# Varying a minibinder against the phosphatase PtpB

The target is the low molecular weight protein-tyrosine-phosphatase PtpB from Staphylococcaceae.

Target sequence: MKIIFVCTGNTCRSPLAESYAKTQFRNEGTAFESRGLMVFADGISPLSKRIIEREGLEEPSSPRQLMGEDTEEALLLVMTKAHKRAVKDQFPSSDVRMISEFSEGTVEDVIDPYGGSEADYERAFRQLKQFIDKFRL

Starting binder sequence: GGVSVEAVVRRDGDKLRLRFVVRAPSGRVLLKIEEAYKISDKPYFLTDDQLERILRRKGFSEEDIEFIKRAFREWVERQRAIVAQQ

Predicted starting complex, target first:
Amino acid sequence: MKIIFVCTGNTCRSPLAESYAKTQFRNEGTAFESRGLMVFADGISPLSKRIIEREGLEEPSSPRQLMGEDTEEALLLVMTKAHKRAVKDQFPSSDVRMISEFSEGTVEDVIDPYGGSEADYERAFRQLKQFIDKFRL
Amino acid sequence: GGVSVEAVVRRDGDKLRLRFVVRAPSGRVLLKIEEAYKISDKPYFLTDDQLERILRRKGFSEEDIEFIKRAFREWVERQRAIVAQQ
Repeated sequence: MKIIFVCTGNTCRSPLAESYAKTQFRNEGTAFESRGLMVFADGISPLSKRIIEREGLEEPSSPRQLMGEDTEEALLLVMTKAHKRAVKDQFPSSDVRMISEFSEGTVEDVIDPYGGSEADYERAFRQLKQFIDKFRL
Repeated sequence: GGVSVEAVVRRDGDKLRLRFVVRAPSGRVLLKIEEAYKISDKPYFLTDDQLERILRRKGFSEEDIEFIKRAFREWVERQRAIVAQQ
């Protein structure tokens, strides 16, 4: 089973999700990756990197563009309702769900910390941890 | 006015090579997308709303946002045309 976390730039939320899930489900047979809807940076956000280092999380992959090929063998977990609609419109046969839906069956956006404070990143990370901790793999 | 845009789509065998660069009048790069992918892979394309949100967060003026969006849409349509012919 492969899960790909998706946010817009693959620099803030989806690398954190990838790192946390890799750490939480180490040795459980699920592969975790992440992608961006449009990648315009070659590295993850310093604030996300700081959280990864502080928490001792496994390293995420570098920012990488979402391609149609990615949708053929993976479950895509997106951060927002808007992300889900946009991805489904372009890849109608994809398996795309919100991370909140997959976790708890709810509709809740993960906040976008881009351009925000350290506190915004912490809040996004807390949301991601809450959802991922409840995954049934 | 303000910014300039370089928008390139080139076919290189079974791949597309892409470049979309927004520069200040000074020549300083403000935003850069540079990718290559297999034409068969079919990339995700940002919607106008998604791009607009990104540009607003980066502090672009309304005039520049509309200019960049037009250039981006044309750039995406060139990609779509090539992908659709496969």

All complexes described here are computer models, and the binding outcomes drawn from them are predictions rather than measurements.

## Step 1: F45→K

With the starting binder as the reference, F45→K brings a large predicted loss. In the reference, this loop residue makes a backbone hydrogen bond to target Q90. Lysine could keep such a bond, yet the variant cannot be placed reliably on the target. This suggests that the aromatic side chain helps organize the loop, or that a charge is unwelcome here.

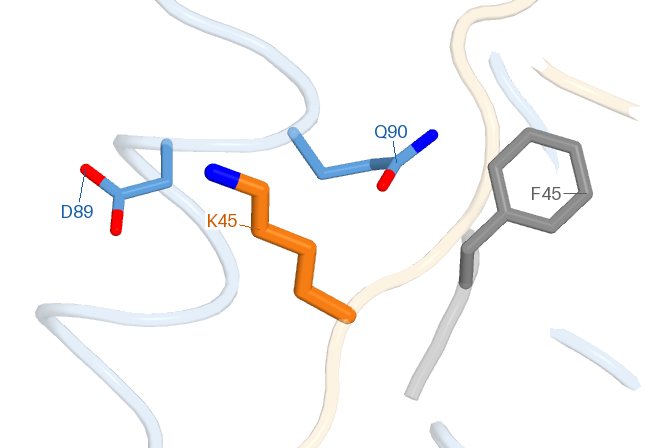
Binder edit F45→K near target D89 and Q90, with the old side chain in gray, the new one in orange and target residues in blue. Only one of the repeated predictions is pictured each time, with dashes for its possible hydrogen bonds; only those that persist from model to model count as bonds in the text.

## Step 2: Y44→A/R53→K/F72→R

Predicted affinity falls sharply with Y44→A/R53→K/F72→R. In the reference, binder loop residue Y44 lies against a mostly hydrophobic target patch including L37, A86, V87 and F91. From the binder's helices, R53 forms a salt bridge with target D112 and F72 meets target M38. The variant has no dependable binding mode. Removing the aromatic rings is a plausible cause, though the edits are not separated.

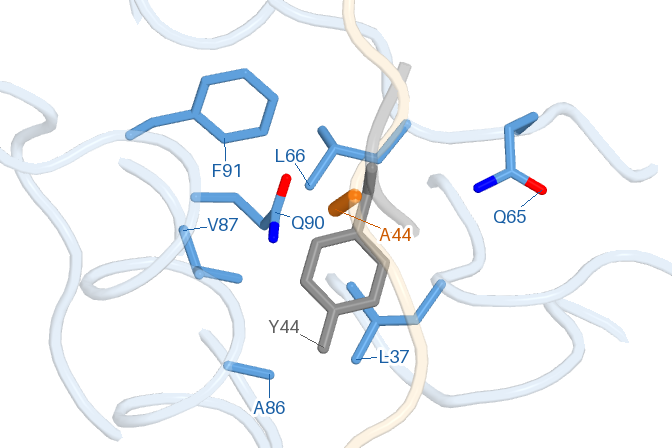
Binder edit Y44→A with target L37, Q65, A86, Q90 and F91.

## Step 3: E35→V

E35→V gives a large predicted gain and becomes the reference. The glutamate, on the binder's third strand, only grazes target V39 and Q65, whereas valine sits against Q65. Binder Y37 also trades its contact with target M67 for a hydrogen bond to Q65. Binder D41 no longer lies near the like charge of target E69, and binder F72 leaves target M38. Valine suits a strand and is easier to bury than a carboxylate, which may let this edge settle more comfortably.

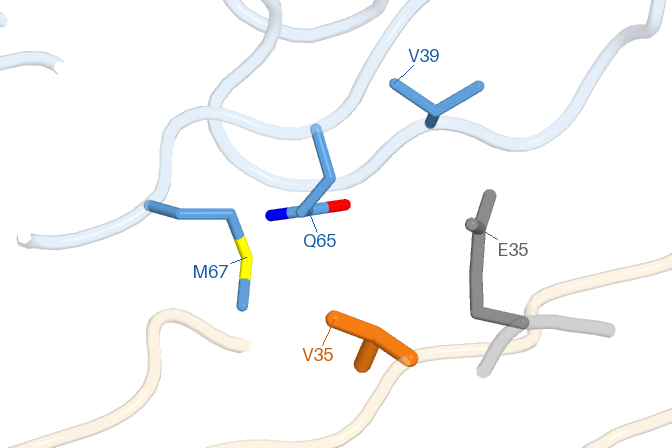
Binder edit E35→V with target V39, Q65 and M67.

## Step 4: L31→E/Y37→A/D41→N

A large predicted loss follows L31→E/Y37→A/D41→N. On the reference's third strand, L31 rests on target F40 and Y37 hydrogen bonds to target Q65, while binder loop residue D41 just reaches target F91. The variant's placement is uncertain. Putting a charge beside a phenyl ring and deleting the tyrosine's bond could both contribute.

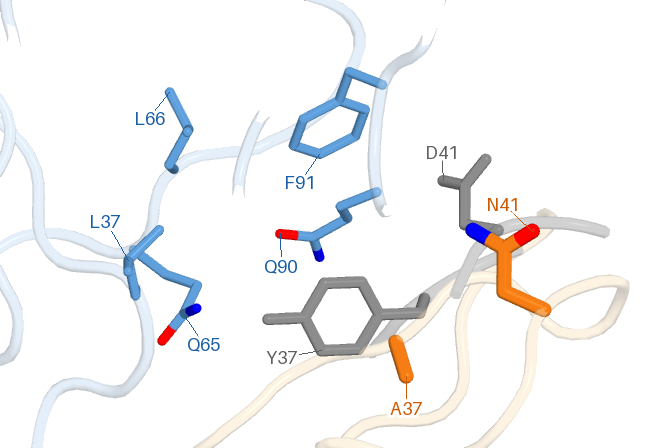
Binder edits Y37→A/D41→N, laid onto the reference pose, with target Q65, Q90 and F91.

## Step 5: I54→Y

With I54→Y, predicted affinity falls steeply. Isoleucine, in the binder's first helix, fits against target F40 and Y114. Tyrosine keeps both partners and adds a backbone hydrogen bond to Y114, but binder L31 loses touch with F40. The larger ring may crowd this site, so an added hydrogen bond need not mean a better interface.

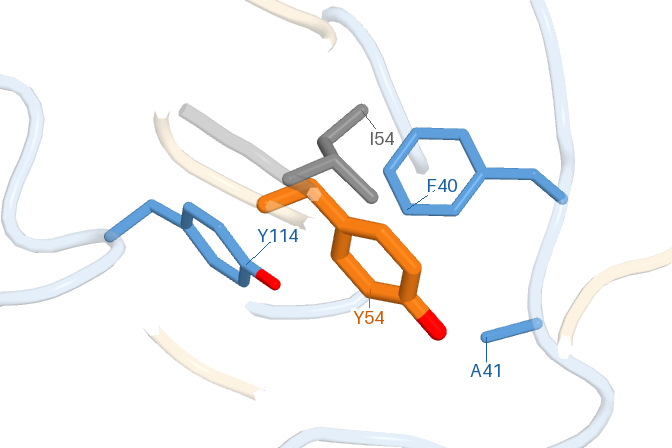
Binder edit I54→Y with target F40, A41 and Y114.

## Step 6: K32→Y/P43→A/F45→L

The combination K32→Y/P43→A/F45→L produces a large predicted loss. In the reference, binder K32 skims target V39, F40 and A41, binder P43 skims target Q90, and binder F45 now leans on target M38. No trustworthy pose emerges for the variant. Losing proline's rigidity and the phenyl ring might unsettle the loop, but no single edit can be blamed.

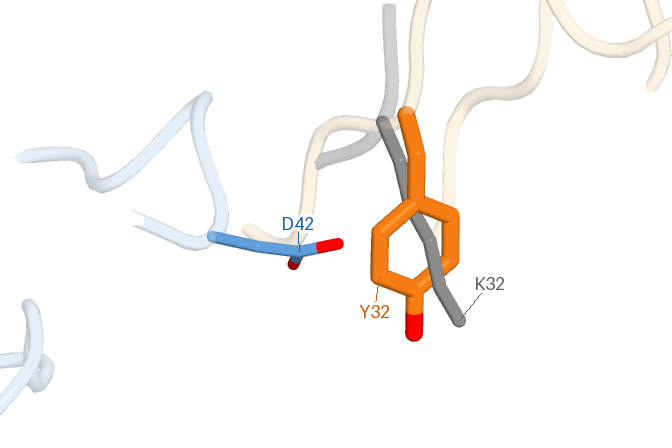
Binder edit K32→Y, laid onto the reference pose, with target D42.

## Step 7: A36→S

A36→S leaves predicted affinity essentially unchanged and is not kept. Either residue at this strand position only brushes target M67, so the added hydroxyl appears to find no partner.

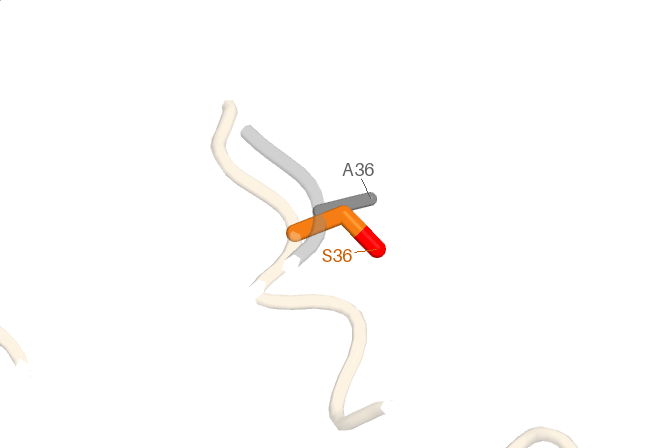
Binder edit A36→S, with no target residue near enough to be drawn.

## Step 8: K32→F/Y44→D/R57→Q

Predicted affinity falls far below the reference with K32→F/Y44→D/R57→Q. Binder K32 is peripheral, but Y44 nestles against target L37, M38 and A86, and binder R57, in the first helix, lies along target Y114 and G115. The variant cannot be positioned with confidence. Aspartate would be a poor match for the hydrophobic patch, although the other edits may share the cost.

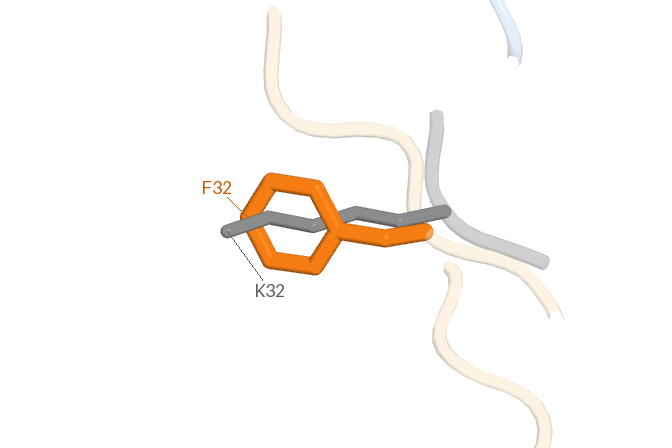
Binder edit K32→F, laid onto the reference pose, with no target residue close enough to show.

## Step 9: Q50→A

Q50→A results in a predicted loss. The glutamine, in the binder's first helix, lightly touches target T8, while alanine makes no lasting contact. Binder F72 regains target M38, evidently without making up the difference. A longer polar side chain may be useful for reaching T8, though so faint a contact explains the result only in part.

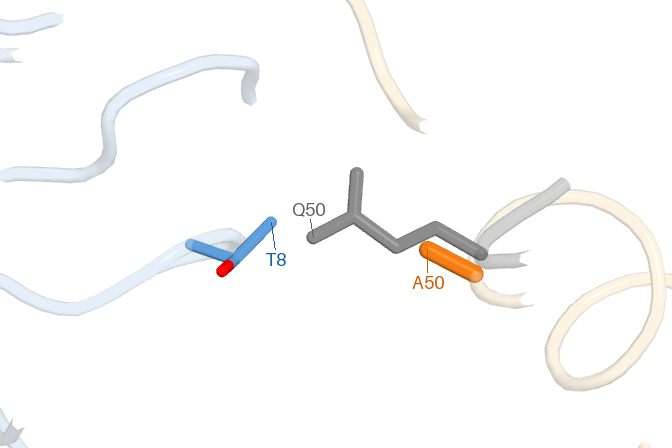
Binder edit Q50→A with target T8.

## Step 10: D41→E

Predicted affinity rises with D41→E, which joins E35→V in the reference. Aspartate in this binder loop hardly reaches target F91, whereas glutamate lies against it. The charge is the same, so the benefit probably comes from the reach and packing surface of the extra methylene.

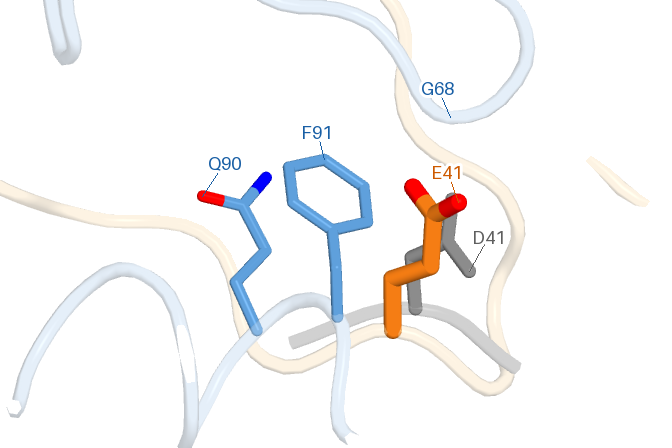
Binder edit D41→E with target G68, Q90 and F91.

## Step 11: Q50→E

Q50→E makes no appreciable difference to predicted affinity, and the reference stays. Binder Q50 now hydrogen bonds to target T8, and glutamate keeps that bond while adding some packing. The two side chains are similar in length and both accept hydrogen bonds, which may be why this edit is tolerated where alanine is not.

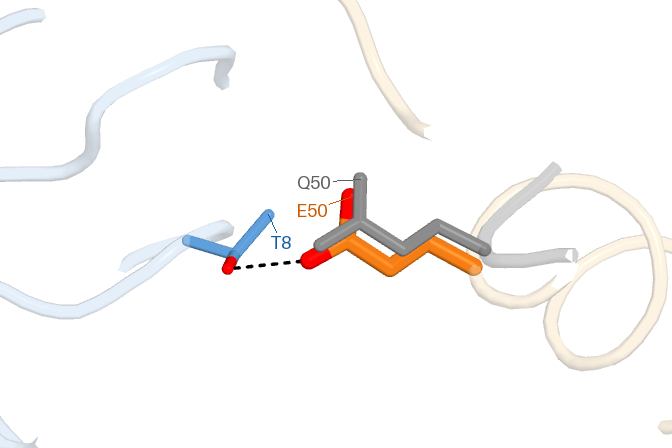
Binder edit Q50→E with target T8.

## Step 12: Y44→F/Q50→E/R57→H

Together, Y44→F/Q50→E/R57→H yield a predicted gain, and all three are carried forward. Binder F44 retains the tyrosine's contacts with target T8, L37 and M38 but leaves A86. Binder H57 takes over arginine's place on target Y114 and G115, and binder E50 only grazes target T8, where glutamine made a hydrogen bond.

Elsewhere, binder E41 gains packing and a hydrogen bond with target Q90, and binder F72 returns to target M38. Since Q50→E alone is neutral, shedding the tyrosine hydroxyl or setting a ring against Y114 may matter more, but their shares are unknown.

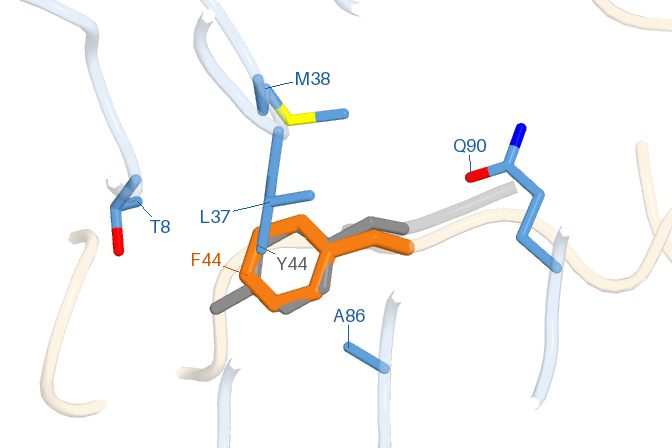
Binder edit Y44→F with target T8, L37, M38 and A86.

## Step 13: I33→A

I33→A causes a large predicted loss. From the binder's third strand, isoleucine spans target M38 and F40, while alanine reaches only F40. Binder E41 also lets go of target Q90. New contacts from binder Y37 to target Q65 and binder L46 to target F40 do not compensate, suggesting that this position needs hydrophobic bulk.

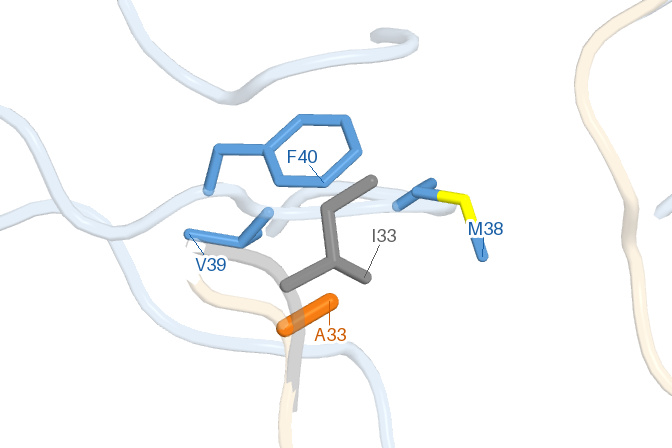
Binder edit I33→A with target M38, V39 and F40.

## Step 14: R19→K/E41→F/L46→P

Predicted affinity falls heavily with R19→K/E41→F/L46→P. Binder position 19, on the second strand, has no stable target contact with either residue. Binder F41 meets target E69 in place of Q90 and F91, and binder P46 merely skims target L37 and M38, where leucine sat against M38. The whole binder shifts, its loop gaining target M67 and G68 while its F44 loses target T8 and M38. Either loop edit could drive this rearrangement.

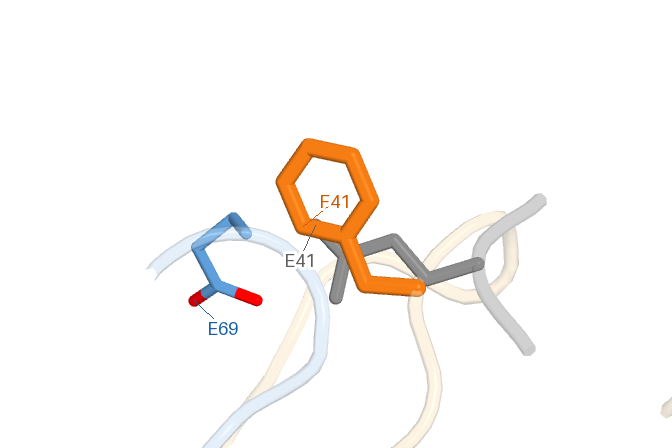
Binder edit E41→F with target E69, the reference binder laid onto the new pose.

## Step 15: R53→K

Predicted affinity holds level with R53→K, which is not adopted. Lysine preserves the first helix's salt bridge to target D112 and adds contact with target Y114, while binder L31 slips off target F40. Either positive side chain seems to serve, which also makes this edit an unlikely main cause of the result in step 2.

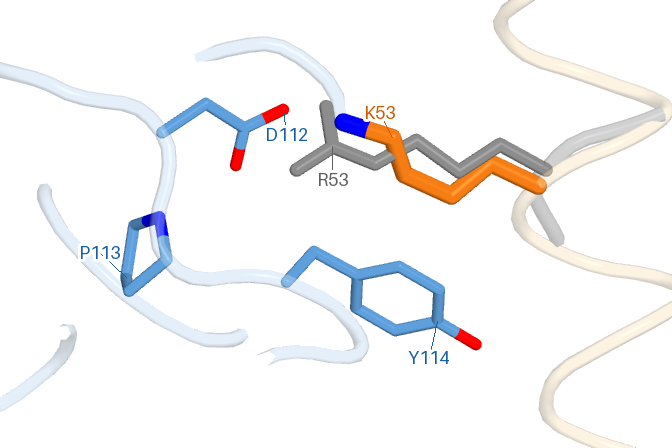
Binder edit R53→K with target D112, P113 and Y114.

## Step 16: L46→V

L46→V leads to a predicted loss. Both residues touch target M38, but with valine, binder E41 parts from target Q90 and binder F44 from target T8. The shorter, β-branched side chain may keep its own contact at the price of displacing its loop neighbors.

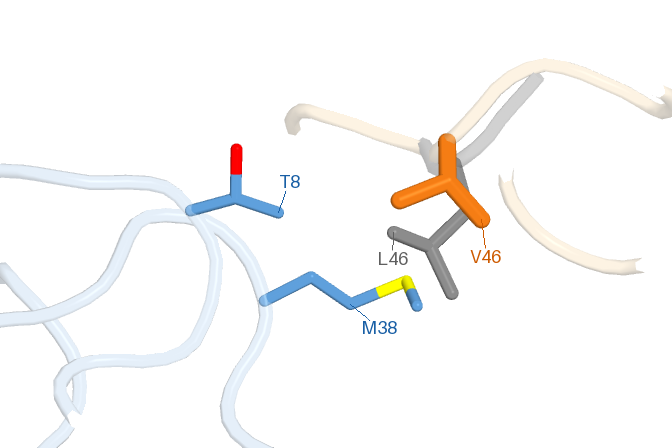
Binder edit L46→V with target T8 and M38.

## Step 17: Y37→R/L46→M/R53→P

For Y37→R/L46→M/R53→P, the predicted loss is large. In the reference, binder Y37 brushes target Q90, binder L46 rests on target M38 and binder R53 pairs with target D112. The variant yields no reliable complex. Proline cannot form the salt bridge and tends to break helices, making it a likely but unproven cause.

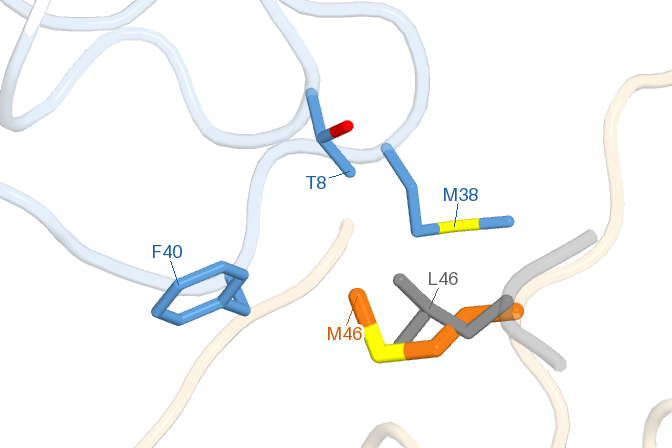
Binder edit L46→M with target T8, M38 and F40.

## What the predictions favor

The best design is the reference from step 12. It carries E35→V/D41→E/Y44→F/Q50→E/R57→H and shows a large predicted gain over the start, with a confidently modeled interface.

Final binder sequence: GGVSVEAVVRRDGDKLRLRFVVRAPSGRVLLKIEVAYKISEKPFFLTDDELERILRHKGFSEEDIEFIKRAFREWVERQRAIVAQQ

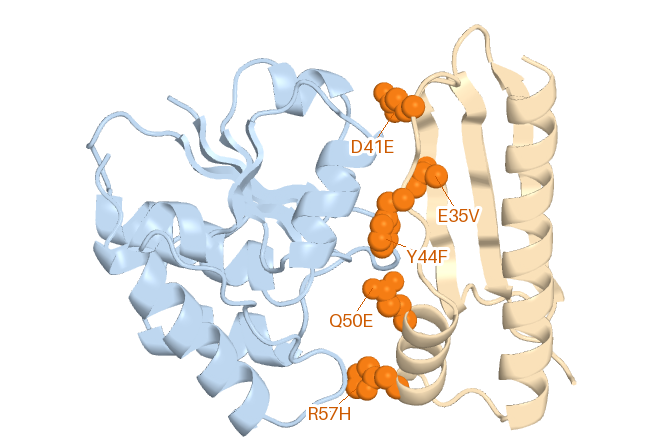
The final complex, with the target in pale blue, the binder in pale orange and side chains that differ from the start as orange spheres.

The predictions favor a close hydrophobic fit around target L37, M38 and F40, supplied by binder L31, I33, F44, F45, L46, I54 and F72. Size matters in both directions: predicted affinity falls when position 33 shrinks to alanine, 46 shrinks to valine or 54 grows to tyrosine.

Around this center, they favor valine at binder position 35 against target Q65, glutamate at 41 reaching target Q90 and F91, and arginine or lysine at 53 opposite target D112. Histidine or arginine at binder position 57 can cover target Y114 and G115, and glutamine or glutamate serves at 50, near target T8.

They argue against lysine at binder position 45 and alanine at 50. With less certainty, because those edits come in groups, they also discourage charges at the hydrophobic positions 31, 44 and 72, and proline at 46 or 53.